The target is a DUF427 domain-containing protein: MPRAQAKVGNHIIAETDSWKTVENNIYFPRTAIIDDSILQDSDRSTFCPWKGYASYWHLKVDGQTLENAVWYYREPYDAAADIKDHVAFCKSFVVLWFASGSEFLLYLTLYFGKTDSDKVEISHEP

The starting binder is a nanobody, numbered sequentially along its chain: QVQLVESGGGLVQAGGSLRLSCAASGRTSSIVLMGWFRQAPGKEREFVAVVDVGGGRTDYAHSVKGRFTISRDNAKNTVYLQMNSLKPEDTAVYYCAVLSFDYRSGYSPYWGQGTQVTVSS

Predicted structure:
């Protein structure tokens, strides 16, 4: 059973046994994306002084395009080397589920306000 | 454009049981999560339980695991909270909540008005 899933509505778009957490964003291994055909190249780029330049993908899900819904650092600076070959998801469109044994943890802070101590707050995009 | 109506609250002695219900109406086809939160006097609202509509997965606050069960039935758009082995610390207003998804605007929350649960010692 994967320990983490990313969903757009009812569609599971990524699954992984491992991830990284940087600045309260969850980074999945690039290989965690289940179906690469949902990814569309984007011209958007943003800059973080310690991580480097972020690149973006649009997601194509259920006949709809979710613009700039995925970001990643192609050539992160040394301080952010751990997130090379990883992707993060825009919280407006993607909800994360985490499993611990037989339990699932949902990060609800953004949508419902504060929750119990198992939550991880979704924070700023790059 | 989702309306939520809770029912089933009331006064119960410690060790007792209650079953809360929440009926959703309106644009219910867009609901992807249904759940329960609670707020005790002088405390912040806290998560209790949630069910994923599409996958059927559930999650619970640690304080209620093994005592509370969230479920959703064939009447769809209705979620239940079965509360067993109730304790005075479970006393709170219980709120139904849903998360709706729309591709244009993303995720949006909706809340019920709340139902009072009082557990006497």
């Amino acid at each position: 059973m994967p320990r983490a899933q990313a969903k757009v509505g009812n569609h599971i778009i990524a699954e992984t046994d491992s991830w990284k957490t940087v600045e309260n964003n969850i980074y999945f291994p690039r290989t965690a994306i289940i179906d690469d055909s949902i990814l569309q190249d984007s011209d958007r780029s943003t800059f973080c002084p310690w991580k480097g330049y972020a690149s973006y993908w649009h997601l194509k899900v259920d006949g709809q395009t979710l613009e700039n819904a995925v970001w990643y650092y192609r050539e992160p600076y040394d301080a952010a080397a751990d997130i090379k070959d990883h992707v993060a998801f825009c919280k407006s469109f993607v909800v994360l589920w985490f499993a611990s044994g037989s339990e699932f943890l949902l990060y609800l802070t953004l949508y419902f306000g504060k929750t119990d101590s198992d939550k991880v707050e979704i924070s700023h995009e790059p | 454009q989702v309306q939520l109506v809770e029912s089933g609250g009331g006064l119960v002695q410690a060790g007792g049981s209650l079953r809360l219900s929440c009926a959703a109406s309106g644009r219910t086809s867009s609901i992807v999560l249904m759940g329960w939160f609670r707020q005790a006097p002088g405390k912040e609202r806290e998560f209790v339980a949630v069910v994923d509509v599409g996958g059927g997965r559930t999650d619970y606050a640690h304080s209620v695991k093994g005592r509370f069960t969230i479920s959703r039935d064939n009447a769809k758009n209705t979620v239940y909270l079965q509360m067993n082995s109730l304790k005075p610390e479970d006393t709170a207003v219980y709120y139904c909540a849903v998360l709706s998804f729309d591709y244009r605007s993303g995720y949006s929350p909706y809340w019920g008005q709340g139902t009072q649960v009082t557990v006497s010692s």

All structures and binding outcomes here are computed predictions, and none has been measured.

Problem: Is D52Y predicted to let the binder engage the target more strongly?

Solution: No, far less strongly. In the binder's CDR2 loop, D52 forms a salt bridge with target K7 and rests against target W97. With tyrosine, no reliable complex emerges, plausibly because a bulky, neutral ring cannot replace the negative charge.

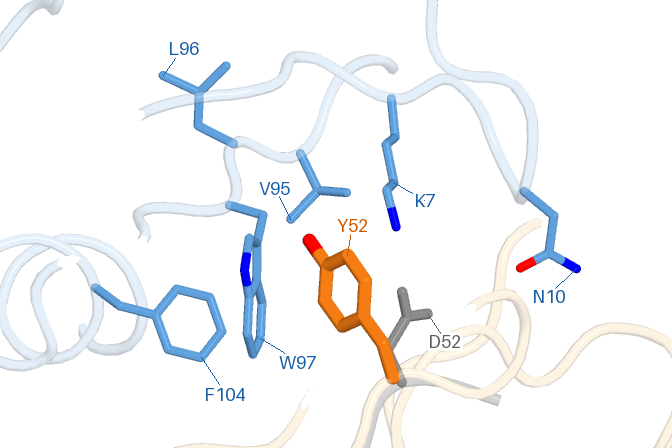
D52Y, with the old side chain in gray, the new one in orange and target residues, including K7 and W97, in blue. Here and below, any dashes link polar atoms that lie close in one sampled model; a bond that most other predictions lack is treated as absent in the text.

Problem: Is the P109F version expected to bind better than the parent sequence, meaning the best design so far?

Solution: No, it is a poorer predicted binder. P109 in CDR3 lies against target Y111 and F112, whereas phenylalanine only grazes target D118 and V120. The binder shifts, and its framework loses the contacts of F37 and R45 with target F112 and of F47 with target L108.

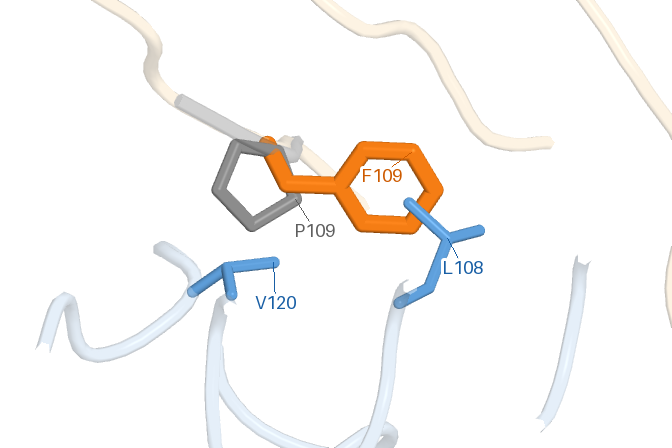
P109F near target L108 and V120, with the old binder overlaid on the new pose.

Problem: True or false: Y107W changes predicted binding very little.

Solution: False; it deteriorates sharply. Binder Y107, in CDR3, hydrogen-bonds to the target backbone at K7 and G9, pairs backbone to backbone with S92, and touches F93, V94, V95 and Y111. Tryptophan yields no dependable pose, perhaps because its double ring cannot reproduce that fit.

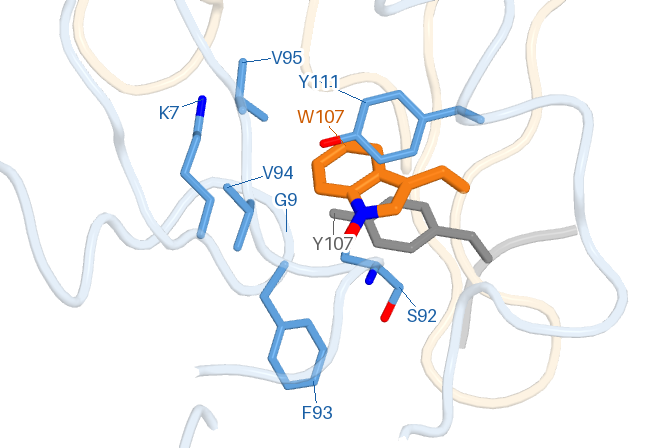
Y107W among target K7, G9, S92, F93 and Y111.

Problem: Should we expect D59H to leave binding intact, or change it?

Solution: Leave it intact, by prediction. D59 in CDR2 touches target F104 and L105. Histidine keeps F104, trades L105 for W97, A99 and S100, and hydrogen-bonds to the backbone of target F98. The added contacts bring no clear advantage, so D59 stays.

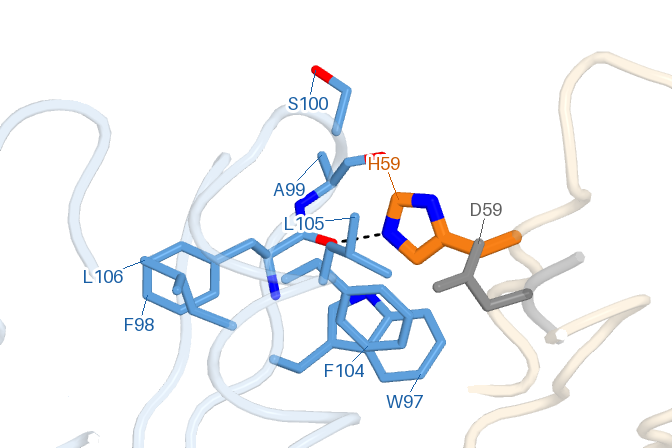
D59H beside target W97, F98, F104 and L105.

Problem: Does P109V give better predicted affinity than the parent sequence has?

Solution: No, far poorer. Proline sits against target Y111 and F112, but the valine variant finds no convincing placement. Since two hydrophobic replacements both fall short, proline's compact ring or its restraint on the backbone may be what matters.

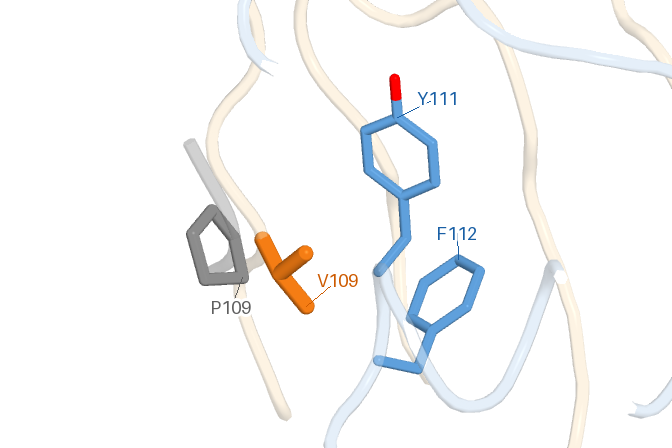
P109V beside target Y111 and F112.

Problem: Does Y107L reduce modelled binding?

Solution: No, it increases it, and Y107L joins the parent sequence. Leucine keeps the backbone pairing with target S92 and nestles against S92, F93, V95 and Y111. The hydrogen bonds to target K7 and G9 disappear, as does the one from binder R45 to target F112. A branched hydrophobic side chain may fit this largely nonpolar patch well enough to outweigh those losses.

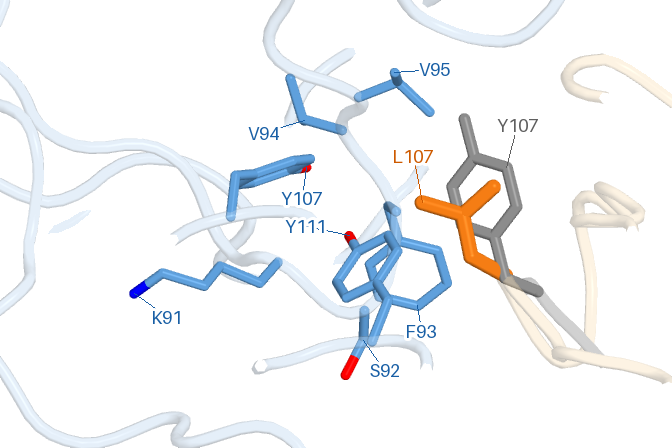
Binder Y107L among target S92, F93, V95 and Y111.

Problem: Will F101K let the binder engage the target more strongly in the prediction?

Solution: No, much less strongly. F101 in CDR3 covers target V8, G9 and F93, and lysine leaves no credible complex. Placing a charge against this nonpolar surface is probably costly.

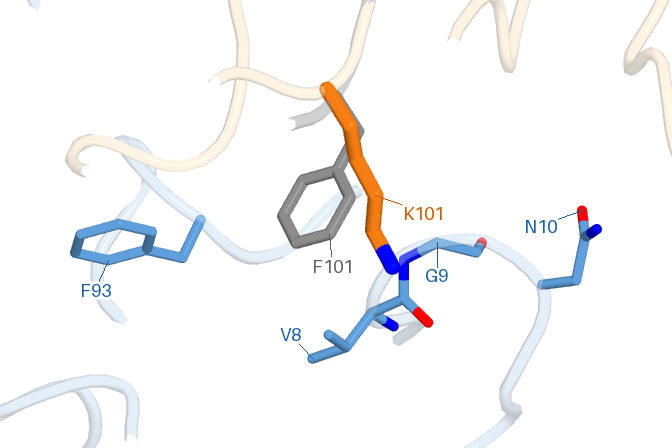
F101K overlaid on the earlier pose, near target V8, G9 and F93.

Problem: Is the Y103S version a better predicted binder than the parent sequence?

Solution: No, it is a far poorer one. Y103 in CDR3 spreads across target V8, V61, D62, Q64 and L66. Serine is presumably too small to span that surface, and the binder's placement becomes uncertain.

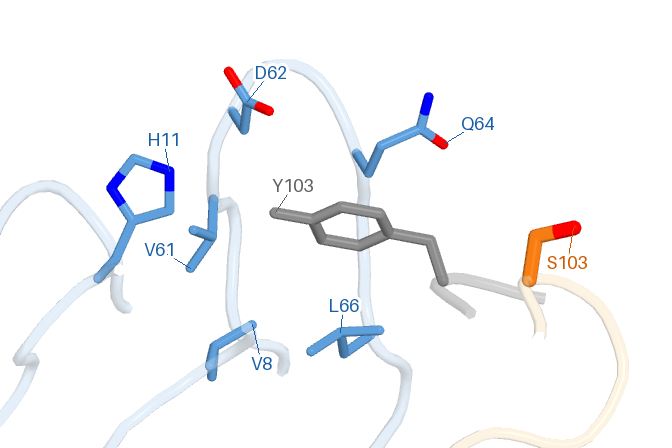
Y103S overlaid on the earlier pose, near target V8, V61, Q64 and L66.

Problem: True or false: compared with the parent sequence, L107F changes computed binding very little.

Solution: False; it deteriorates greatly. Leucine fits against target S92, F93, V95 and Y111, while phenylalanine gives no trustworthy pose. Size alone cannot explain this, since tyrosine is accommodated. Perhaps a ring here needs the hydrogen bonds that tyrosine's hydroxyl can supply.

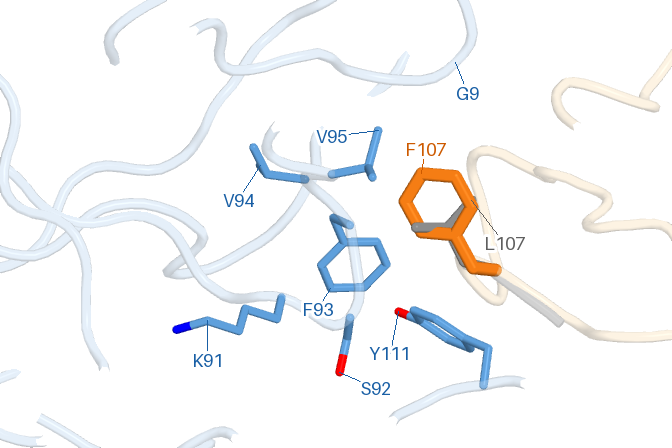
L107F among target S92, F93, V95 and Y111.

Problem: Should we expect Y103R to preserve binding, or change it?

Solution: Change it, with a much worse prediction. Tyrosine lies over the target patch around V8, V61 and L66, and arginine produces no reliable complex. Arginine has the length that serine lacks, which suggests that the patch needs a broad, uncharged ring.

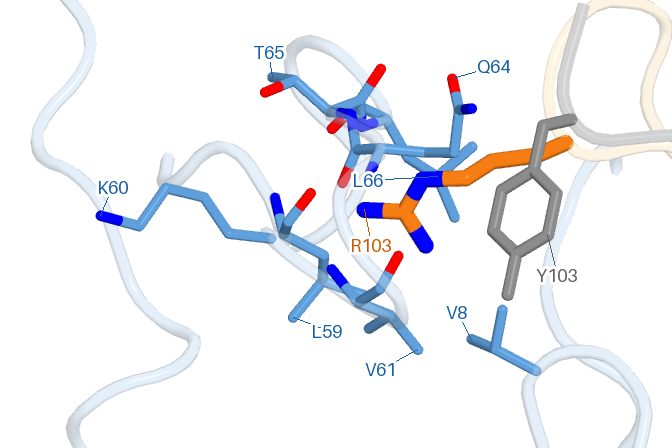
Y103R overlaid on the earlier pose, near target V8, V61 and L66.

Problem: Does D52L give this binder better modelled affinity?

Solution: No, far poorer. Aspartate pairs with target K7 and touches W97, and the leucine variant has no well-defined placement. Leucine is close to aspartate in shape, so this trial points to the lost charge more than to crowding.

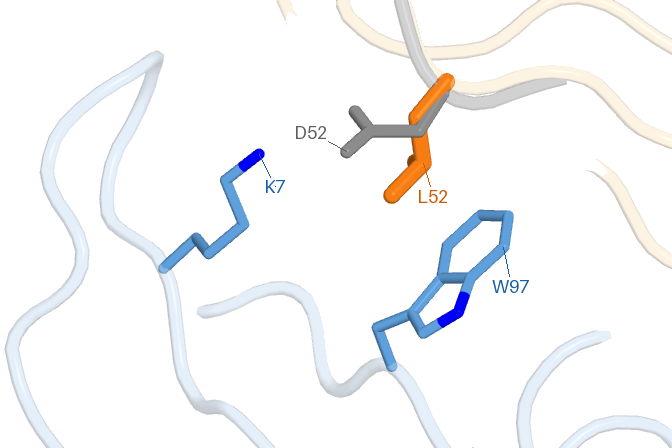
D52L overlaid on the earlier pose, near target K7 and W97.

Problem: Does V51F reduce predicted binding?

Solution: No, it increases it, and the parent sequence now carries V51F alongside Y107L. V51 in CDR2 only brushes target W97, and phenylalanine makes no consistent target contact. Elsewhere, binder L33 gains contact with target F112, and binder V50 with target L108. The benefit may be indirect, with the larger side chain adjusting how its neighbours sit.

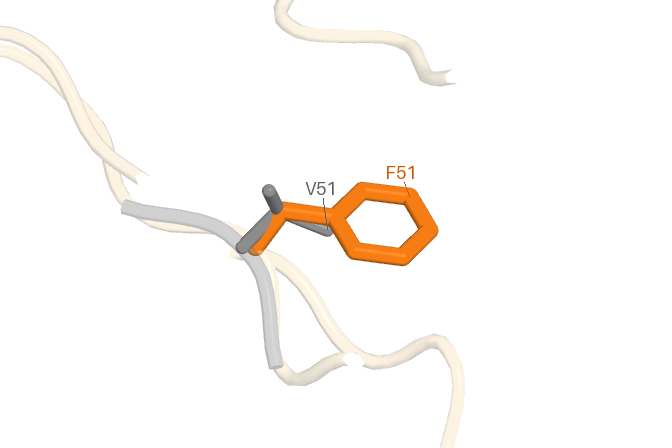
V51F, with no target residue close enough to be drawn.

Problem: Is L99I expected to make the binder engage the target more strongly?

Solution: No, less strongly. Both side chains at this CDR3 position touch target Y111 and F112, but with isoleucine, binder P109 loses its contact with F112. Branching closer to the backbone may disturb the neighbouring packing.

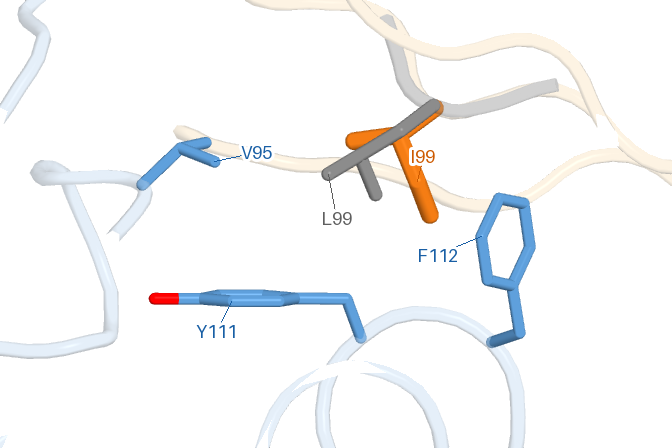
L99I beside target V95, Y111 and F112.

Problem: Is the G54I version predicted to bind better than the parent sequence?

Solution: No, it is a much poorer binder in the prediction. G54 in CDR2 only skims target K7 and N10, yet isoleucine leaves no convincing pose. Such faint contacts explain little, though the loop may need glycine's flexibility or small size.

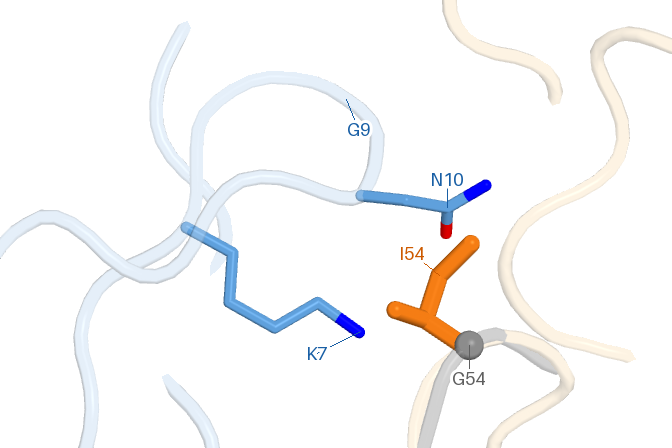
G54I overlaid on the earlier pose, near target K7, G9 and N10.

Problem: True or false: L107G makes little difference to modelled binding.

Solution: False; it falls steeply, and no dependable complex emerges. Glycine could in principle keep the backbone bond to target S92, but it has no side chain to replace leucine against F93, V95 and Y111. That packing appears to be needed.

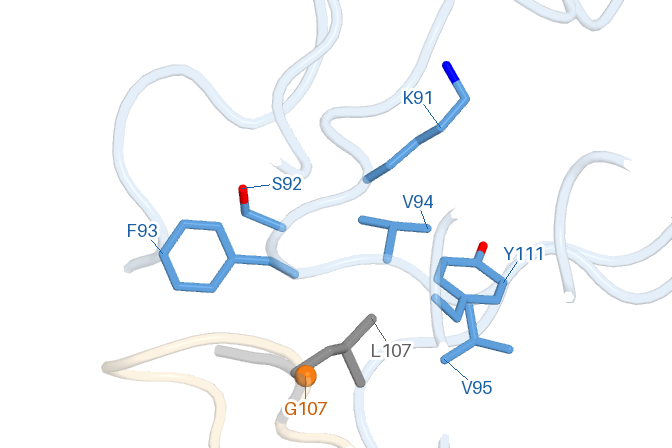
L107G overlaid on the earlier pose, near target S92, F93, V95 and Y111.

Problem: With V51F and Y107L in place, should we expect D52Y to leave binding intact, or change it?

Solution: Change it, again much for the worse in the prediction. D52 still contacts target K7 and W97, and tyrosine again leaves the pose unresolved. The two retained mutations apparently cannot make up for the salt bridge.

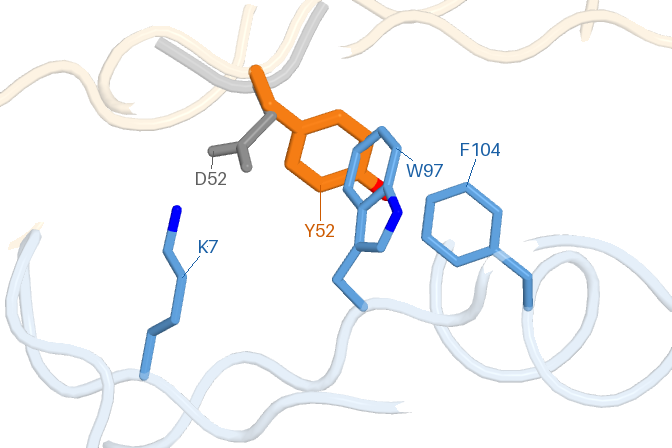
D52Y overlaid on the earlier pose, near target K7, W97 and F104.

Problem: Does V50Y give better computed affinity than the parent sequence has?

Solution: No, poorer. V50 in CDR2 touches target W97, F104 and L108. Tyrosine keeps the first two and adds a hydrogen bond to W97, but loses L108. Target F104 also gains contact with binder L33 and loses it with binder D59. The new bond seems not to repay the altered packing.

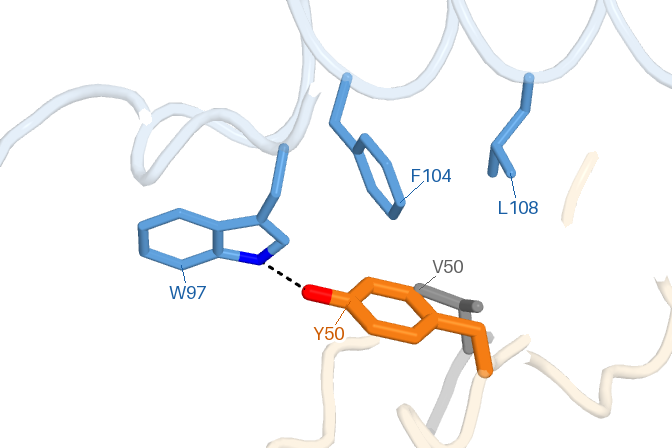
V50Y beside target W97, F104 and L108.

Problem: Does F101Q reduce predicted binding?

Solution: Yes, severely. Phenylalanine lies against target V8, G9, L66 and F93, and glutamine gives no credible pose. A neutral polar residue fails as lysine does, so losing the hydrophobic ring is the likely common cause.

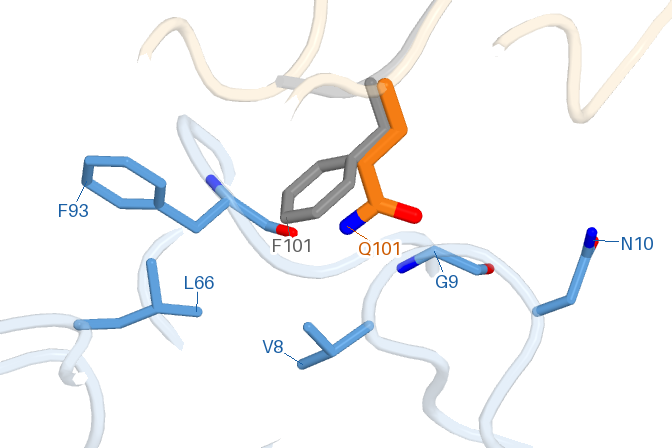
F101Q overlaid on the earlier pose, near target V8, G9, L66 and F93.

The best design overall carries V51F and Y107L: QVQLVESGGGLVQAGGSLRLSCAASGRTSSIVLMGWFRQAPGKEREFVAVFDVGGGRTDYAHSVKGRFTISRDNAKNTVYLQMNSLKPEDTAVYYCAVLSFDYRSGLSPYWGQGTQVTVSS

It is predicted to bind far better than the starting design, and its interface is modelled with moderate confidence.

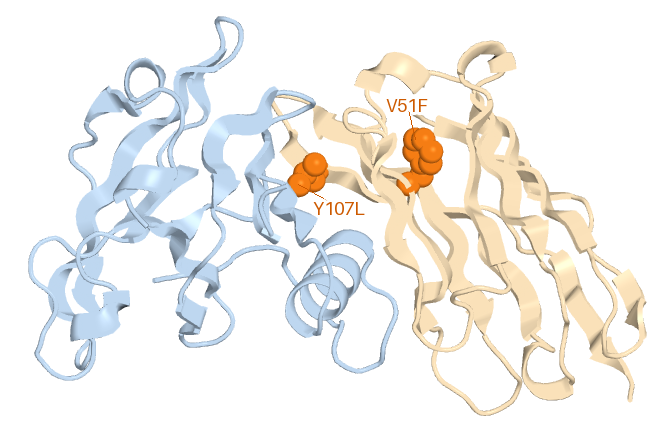
The final complex, with the target in pale blue, the binder in pale orange and the V51F and Y107L side chains as orange spheres.

What, then, does this target want from a binder? The predictions favor a largely hydrophobic CDR3 of closely specified shape. They prefer aromatic rings at binder positions 101 and 103, with F101 over target V8, G9, L66 and F93, and Y103 over target V8, V61, Q64 and L66. At binder position 107 they favor leucine, which pairs with the backbone of target S92 and fits against F93, V95 and Y111. Binder L99 and P109 gather around target F112, along with binder L33, F37, A97 and W111, which these trials leave untested.

In CDR2, the predictions favor a negative charge at 52 facing target K7, a small hydrophobic residue at 50 against target W97, F104 and L108, glycine at 54, and phenylalanine in a supporting role at 51. Position 59 accepts either aspartate or histidine.

They argue against removing the binder's charge at 52, swapping the rings at 101 or 103 for polar or charged side chains, adding bulk at 50 or 54, and placing tryptophan, phenylalanine or glycine at 107. Even the hydrophobic replacements tried at 99 and 109 weaken predicted binding, so the shape of a side chain appears to matter here as much as its chemical class.